The target is a transposase from Streptomyces, or possibly one domain of it. Transposases are enzymes that move pieces of DNA around a genome.

Target sequence: MVNRLRSHLREYYPAALAAFHGSGNLGLDSAHARVVLAAASTPSEASRLTRSRLCVLLKRAGRLRRGIETEAERLREIFRSDYPHQLPQVEQATGKQTQALVGQLDAACRSVNDLASATEESFLAHPDSEIITSFPGLSVMSGARVLAEVGDDRKRFADARALKAYSGAAPVTRASGRSHVVVARTVKNQRLASVGYMWAFAALRSQAPRKHYDRRRSGGERHTAALRNLFNKLLGCLYHCLQSRTVHDPERAFAAPMALVA

The binding site is mostly helical, with exposed hydrophobic side chains such as Met198 and Phe201 and a generous supply of arginines. Our binder is an 89-residue minibinder with five helices.

Starting binder: HEDPIELLAKIVEDPEFQRLYQEFSDSDDKDDKDLKEDLKEFFSEKLSELSEEEKEEVKELVGEMADEADEDDDFEQFVIHVFEALKDN

In silico complex, binder last:
Amino acid sequence: MVNRLRSHLREYYPAALAAFHGSGNLGLDSAHARVVLAAASTPSEASRLTRSRLCVLLKRAGRLRRGIETEAERLREIFRSDYPHQLPQVEQATGKQTQALVGQLDAACRSVNDLASATEESFLAHPDSEIITSFPGLSVMSGARVLAEVGDDRKRFADARALKAYSGAAPVTRASGRSHVVVARTVKNQRLASVGYMWAFAALRSQAPRKHYDRRRSGGERHTAALRNLFNKLLGCLYHCLQSRTVHDPERAFAAPMALVA
Amino acid sequence: HEDPIELLAKIVEDPEFQRLYQEFSDSDDKDDKDLKEDLKEFFSEKLSELSEEEKEEVKELVGEMADEADEDDDFEQFVIHVFEALKDN
Repeated sequence: MVNRLRSHLREYYPAALAAFHGSGNLGLDSAHARVVLAAASTPSEASRLTRSRLCVLLKRAGRLRRGIETEAERLREIFRSDYPHQLPQVEQATGKQTQALVGQLDAACRSVNDLASATEESFLAHPDSEIITSFPGLSVMSGARVLAEVGDDRKRFADARALKAYSGAAPVTRASGRSHVVVARTVKNQRLASVGYMWAFAALRSQAPRKHYDRRRSGGERHTAALRNLFNKLLGCLYHCLQSRTVHDPERAFAAPMALVA
Repeated sequence: HEDPIELLAKIVEDPEFQRLYQEFSDSDDKDDKDLKEDLKEFFSEKLSELSEEEKEEVKELVGEMADEADEDDDFEQFVIHVFEALKDN
């Protein structure tokens, strides 16, 4: 679809190609490009867009790397450049075809978004979702990623140590990481390891995980080592909660081993 | 004002931050100019919501993490890039 749109725009609307060339800038398939092209499907319409109107359109499509104001000015300058124009009737007809192509591209992008929303809905319907979202630092989205990587087969991991090794959180996991030859591809999961630090850091907004982190820090551990330790702790807790089908209980999970009864 | 760990934890929860880390983790070039610019723009926006004192506290925390970083670990290497982005704000 994008190639069809590009070929179509090349015939009458070169400013659109200059504006949305990709390669470090917005491409024609971006939400921002689609919103702008839907509002100004001809060079004549584009040349009349103000900076203020472009800001409104760009904000509707979402956050921008370079900032909304900077991008609006860049687009305005490109759209007001001196390009050859087709006859008004030709511009209008080809502009309607652009709107149709953008509509088809939007429908394809909505289908991708609907699949993402269906994934969240499927996760929320899953029996483990209540257990997973009971953990500090996990949202519906990050919890869904954790479920996708850990799975719901209670026999997949023999114990909490196996899950920790699979995540790459344990300090010795990469000793001959190829010692995982038996399970090397299944015990080292880059997606779970990637979310693990983010999970641990987000969990620091909760009292029990923060105290665990602070205790390791006061004992001399570096920030990232304390975070990795917290991730390991949370994974162990998750393993046991999944096996027992219980929600997270921070008082039980973070209880001191030598708690004294006075 | 909130302590810098809680401020940074809120930033880490942002889906755009997590997307930037995923892009970094998947990149063949960890020094990619576009990724560095994306980090600068993201933190420029996030820090604009903080007081000057809060900004400095977050920068100090990330600086400590960057000083401790093991360049062989993807997350710890990313923290170095985050610190570089913060220094420009």

All structures and binding changes here are computed, and none has been measured. Every mutation is in the binder, and each mutant is built from and compared with the current lead, the best design so far.

Problem: Glu76, in helix 5, packs against and hydrogen-bonds to the target's Thr224, and forms a salt bridge with its Arg228. What happens on changing glutamate 76 to asparagine?

Solution: The mutant is predicted to bind more tightly and becomes the current lead. Asn76 keeps only the hydrogen bond, but the binder shifts, and its Asp26, Asp70 and Glu71 pair with the target's Arg145, Arg222 and Arg228, respectively. The gain may owe more to this new seating than to asparagine itself.

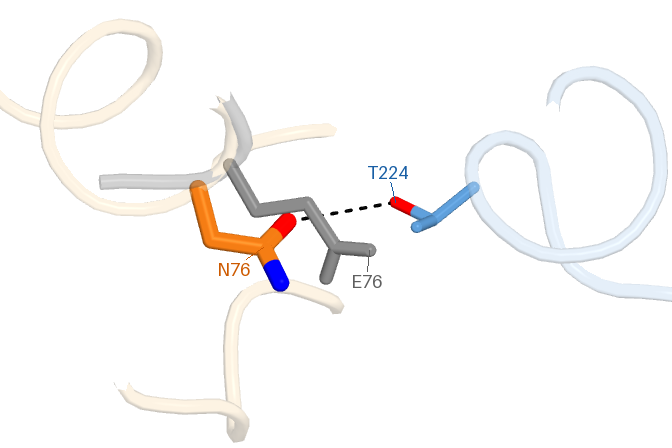
Glutamate 76 to asparagine beside Thr224, with the old side chain in gray, the new one in orange and the target in blue. Only one of the repeated predictions is pictured each time, with dashes for its possible hydrogen bonds; only those that persist from model to model count as bonds in the text.

Problem: Val12 rests on the target's Met198, Phe201 and Ala202. Tyr21 lies against its Met198 and Ser194, hydrogen-bonding to the serine's backbone, while Glu37 has no stable partner. What if we change valine 12 to phenylalanine, tyrosine 21 to valine and glutamate 37 to glutamine?

Solution: Predicted binding is weaker. Phe12 loses Ala202, Val21 reaches only Met198, and Gln37 stays free. The binder moves, breaking its Asp70 and Glu71 salt bridges. Losing tyrosine's reach and hydroxyl is a plausible cause, though the mutations are not tested separately.

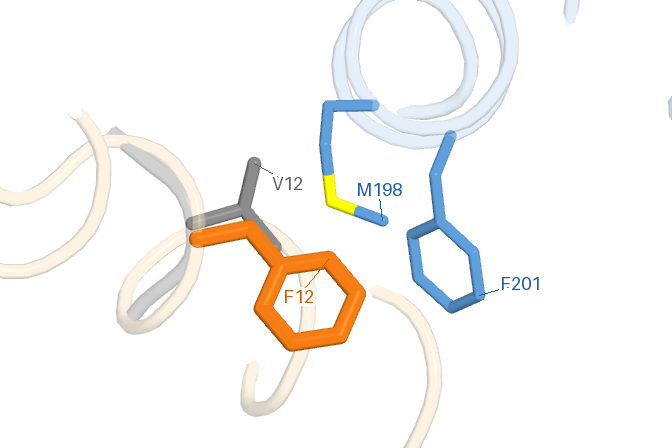
Valine 12 to phenylalanine, with the target's Met198 and Phe201.

Problem: Lys10 leans on the target's Arg205, Tyr21 on its Ser194 and Met198, and Phe75 on its Tyr197, Met198 and Leu227. How does the binder take lysine 10 to alanine, tyrosine 21 to leucine and phenylalanine 75 to methionine?

Solution: This one is also expected to bind more weakly. Ala10 only grazes Arg205, Leu21 loses Ser194, and Met75 settles against the target's Tyr197, Arg228 and Phe231. The binder again shifts and drops its Asp70 and Glu71 bridges. The two aromatic rings may have helped hold it in place.

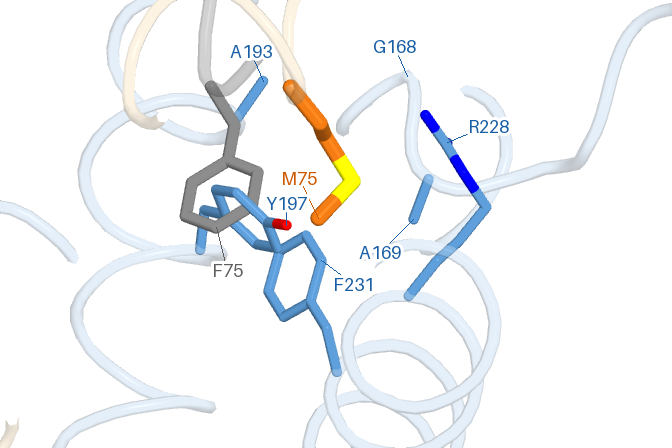
Phenylalanine 75 to methionine, among target residues including Tyr197, Arg228 and Phe231.

Problem: Gln18, in helix 2, just brushes the target's Ser139, Met141 and Ser142. Does glutamine 18 to asparagine matter?

Solution: The model predicts weaker binding. The shorter amide sits lightly against the target's Arg145 and Met198, and as the binder moves, its Asp26 loses Arg145 and its Asp74 loses a hydrogen bond to the target's Ser194. The cost probably comes through these neighboring interactions.

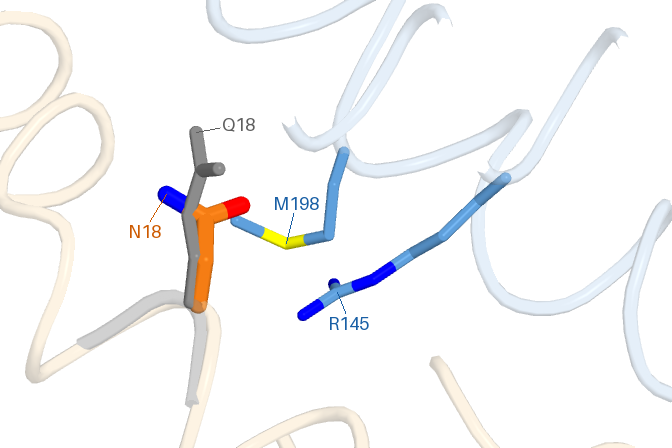
Glutamine 18 to asparagine, near the target's Arg145 and Met198.

Problem: Lys33, in helix 3, has no lasting contact with the target. What does lysine 33 to proline do?

Solution: Predicted binding hardly changes, so the lead stays. Pro33 makes no lasting contact either, though the binder's Glu37 now meets the target's Arg65. Proline can disrupt a helix, but this position seems to matter little to the interface.

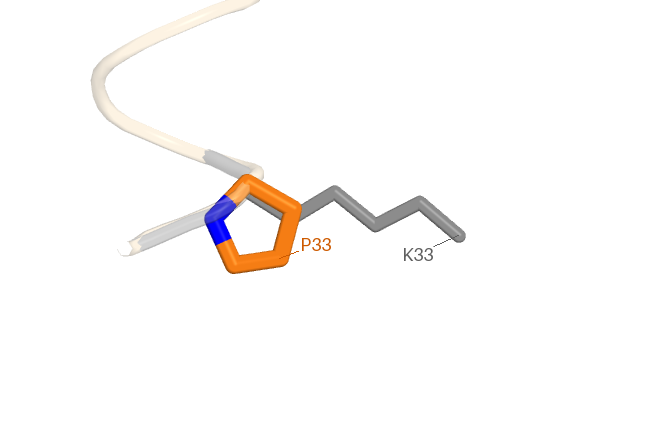
Lysine 33 to proline, with no target residue close enough to draw.

Problem: Asp34 forms a salt bridge with the target's Arg65, Leu35 has no regular partner, and Phe75 sits on the target's Tyr197, Met198 and Leu227. What about aspartate 34 to asparagine, leucine 35 to phenylalanine and phenylalanine 75 to tyrosine?

Solution: The mutant is predicted to bind about as well as the lead and is not kept. Neither Asn34 nor Phe35 engages the target. Tyr75 retains the ring's packing, adds the target's Thr224 and hydrogen-bonds to its His223. The binder shifts, however, losing its Tyr21 hydrogen bond and Asp26 bridge, so gains and losses may cancel.

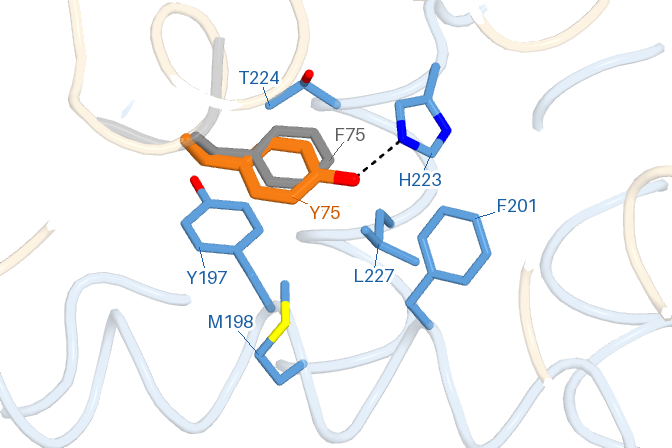
Phenylalanine 75 to tyrosine, with the target's Tyr197, Met198, His223, Thr224 and Leu227.

Problem: Lys10 lies against the target's Arg205, Gln22 skims its Met141 and Arg145, and Asp74 hydrogen-bonds to its Ser194. What comes of lysine 10 to glutamate, glutamine 22 to methionine and aspartate 74 to asparagine?

Solution: Tighter binding is predicted, and all three mutations pass into the current lead. Met22 packs against Met141, Ser142 and Arg145 on the target, as suits a flexible, nonpolar side chain. Glu10 stays on Arg205, replacing a like charge with an opposite one, and Asn74 keeps the hydrogen bond. Better packing and less repulsion could both help, but the credit cannot be divided.

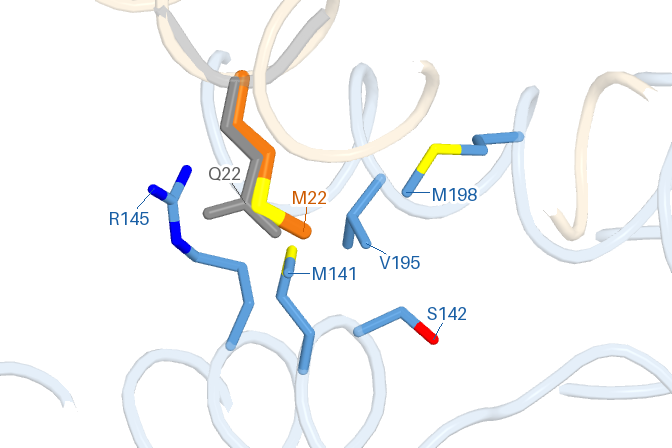
Glutamine 22 to methionine, beside the target's Met141, Ser142 and Arg145.

Problem: Glu2, Glu45 and Leu50 all lack stable target contacts. What follows from glutamate 2 to lysine, glutamate 45 to arginine and leucine 50 to methionine?

Solution: Computed binding is about the same, and the lead stands. Lys2 and Met50 remain free. Arg45 brings a positive charge near the target's Arg65, perhaps offset by a new salt bridge from the binder's Glu10 to the target's Arg205.

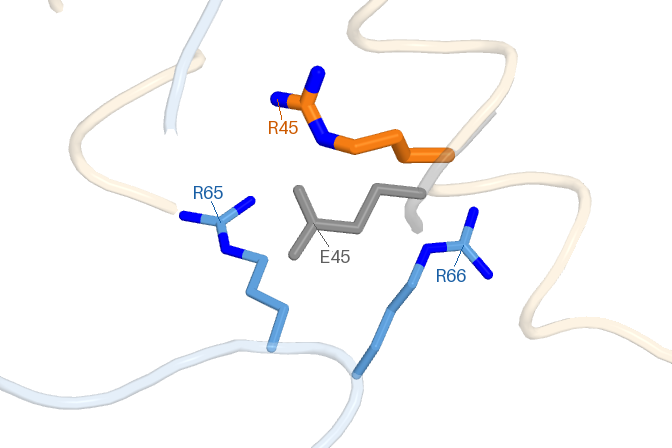
Glutamate 45 to arginine, near the target's Arg65 and Arg66.

Problem: In the current lead, Asp34 no longer has a steady partner. What is the effect of aspartate 34 to glutamate?

Solution: There is essentially no predicted change, and the mutation is dropped. The longer acid just reaches the target's Met1, Val2 and Asn3, probably too lightly to count.

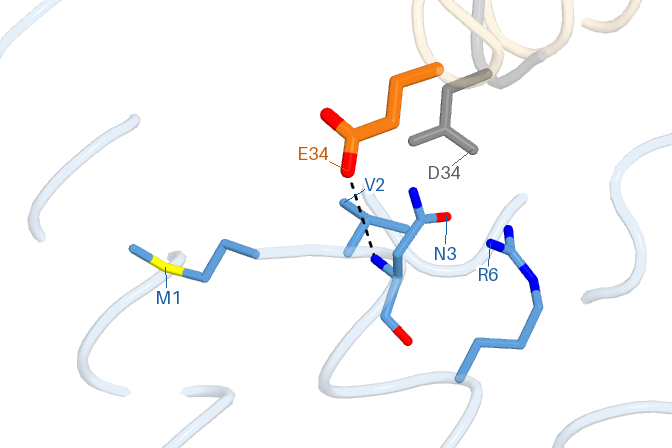
Aspartate 34 to glutamate, near the target's Met1, Val2, Asn3 and Arg6.

Problem: Glu13, in helix 1, forms a salt bridge with the target's Arg205. How does glutamate 13 to leucine fare?

Solution: It is predicted to bind much as the lead does, so Glu13 stays. Leu13 packs on the target's Ala202, while both its own bridge to Arg205 and that of the binder's Glu6 disappear. Nonpolar contact may make up for the lost charge pairing.

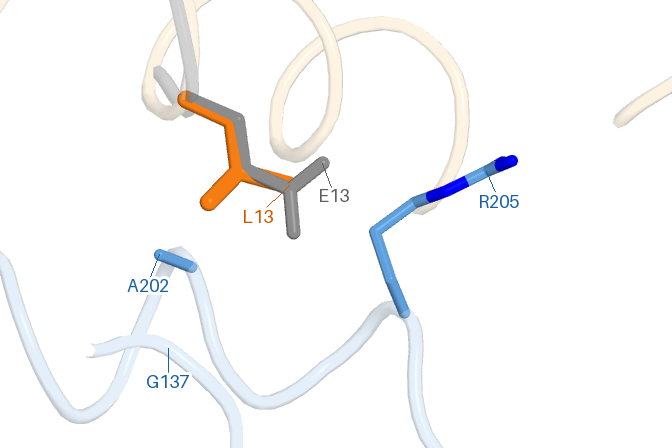
Glutamate 13 to leucine, with the target's Gly137, Ala202 and Arg205.

Problem: Arg19 grazes the target's Met141, Asp26 pairs with its Arg145, and Asp38 has no consistent contact. What happens with arginine 19 to asparagine, aspartate 26 to tyrosine and aspartate 38 to glutamate?

Solution: Together they weaken predicted binding. Asn19 only brushes Met141 and Arg145, Glu38 stays free, and Tyr26 gives up the salt bridge to lie against the target's Arg191. The binder's Glu6 bridge and a hydrogen bond from its Gln18 to the target's Ser139 also go. Removing the acid at 26 is a reasonable suspect, but it is not isolated.

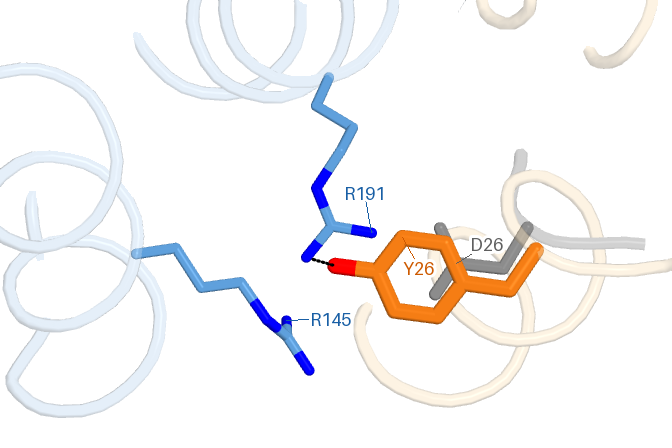
Aspartate 26 to tyrosine, with the target's Arg145 and Arg191.

Problem: Asn76 hydrogen-bonds to the target's Thr224. What does asparagine 76 to glutamate, which restores the starting residue, do now?

Solution: The two versions are predicted to bind about equally, and Asn76 is retained. Glu76 rests on Thr224 without the hydrogen bond or its original salt bridge. Asparagine's earlier advantage therefore seems to depend on the surrounding design.

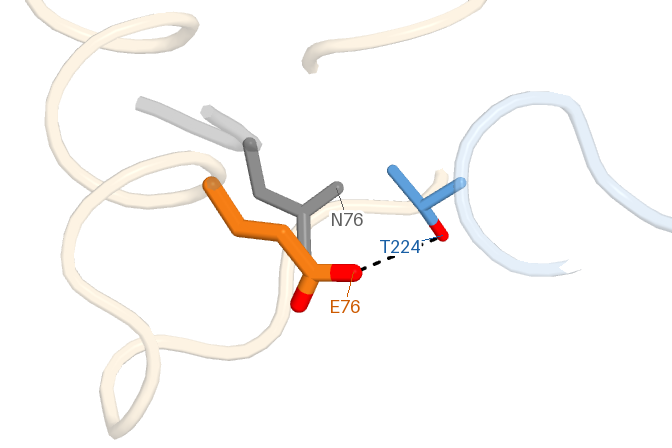
Asparagine 76 to glutamate, beside the target's Thr224.

Problem: Val12 now sits on the target's Phe201 and Ala202, Pro15 lightly touches its Met141, and Glu37 is free. What if we combine valine 12 to phenylalanine, proline 15 to arginine and glutamate 37 to glutamine?

Solution: Predicted binding holds level, leaving the lead unchanged. Phe12 adds the target's Met198, Arg15 packs on Met141 and pairs with the target's Glu120, and Gln37 stays free. The contacts do not explain why nothing is gained. Since Phe12 and Gln37 are tolerated here, their earlier setback more likely came from losing Tyr21, although the background differs.

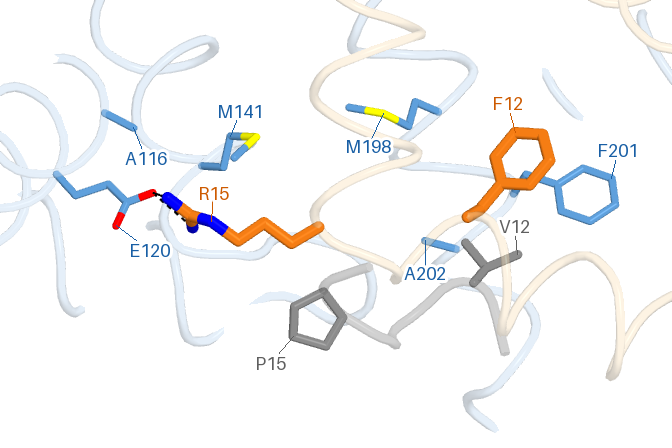
Valine 12 to phenylalanine and proline 15 to arginine, with target residues including Glu120, Met141, Met198 and Phe201.

Problem: Glu6 and Glu13 both pair with the target's Arg205, while Asp34 is unengaged. What is the result of glutamate 6 to aspartate, glutamate 13 to leucine and aspartate 34 to asparagine?

Solution: The model sees no real difference in binding, and the mutant is set aside. Asp6 pairs with the target's Arg210 and makes a backbone hydrogen bond with Arg205. Leu13 packs on the target's Ala202 and Arg205, and Asn34 stays free. This edge apparently accepts several arrangements.

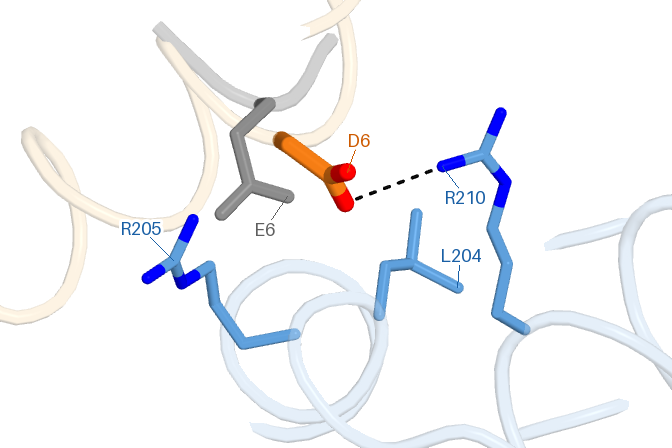
Glutamate 6 to aspartate, with the target's Leu204, Arg205 and Arg210.

The best design overall carries lysine 10 to glutamate, glutamine 22 to methionine, aspartate 74 to asparagine and glutamate 76 to asparagine. It is predicted to bind far more tightly than the starting binder, with a confidently modelled interface.

Final binder: HEDPIELLAEIVEDPEFQRLYMEFSDSDDKDDKDLKEDLKEFFSEKLSELSEEEKEEVKELVGEMADEADEDDNFNQFVIHVFEALKDN

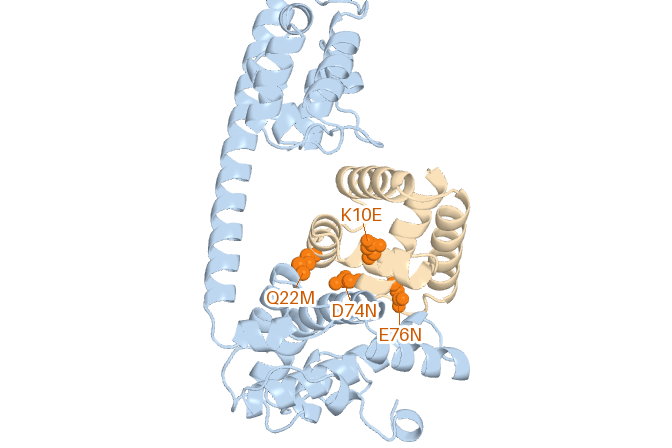
The final complex, with the target in pale blue, the binder in pale orange and side chains that differ from the start as orange spheres.

So what does this target want? The predictions favor a nonpolar center: binder Ile5 on the target's Leu204 and Tyr213, Leu8, Ala9, Val12 and Met65 around its Phe201, and aromatic rings at 17, 21 and 75 over its Met198, Tyr197 and Leu227. Binder Met22 extends the packing to the target's Met141, and amides at 18, 74 and 76 hydrogen-bond to its Ser139, Ser194 and Thr224.

Around that center, the predictions favor acids facing the target's arginines: binder Asp26 at Arg145, Asp70 at Arg222, Glu71 at Arg228, and helix 1 glutamates near Arg205. Not every such pair is needed, as the tolerance for leucine at 13 shows, and the helix 3 positions tried seem to offer little.

The changes to avoid are shortening Gln18 and, less certainly because they came with other mutations, replacing Tyr21 or Phe75 with nonaromatic side chains or Asp26 with tyrosine. Each came with weaker predicted binding and with lost interactions elsewhere in the interface.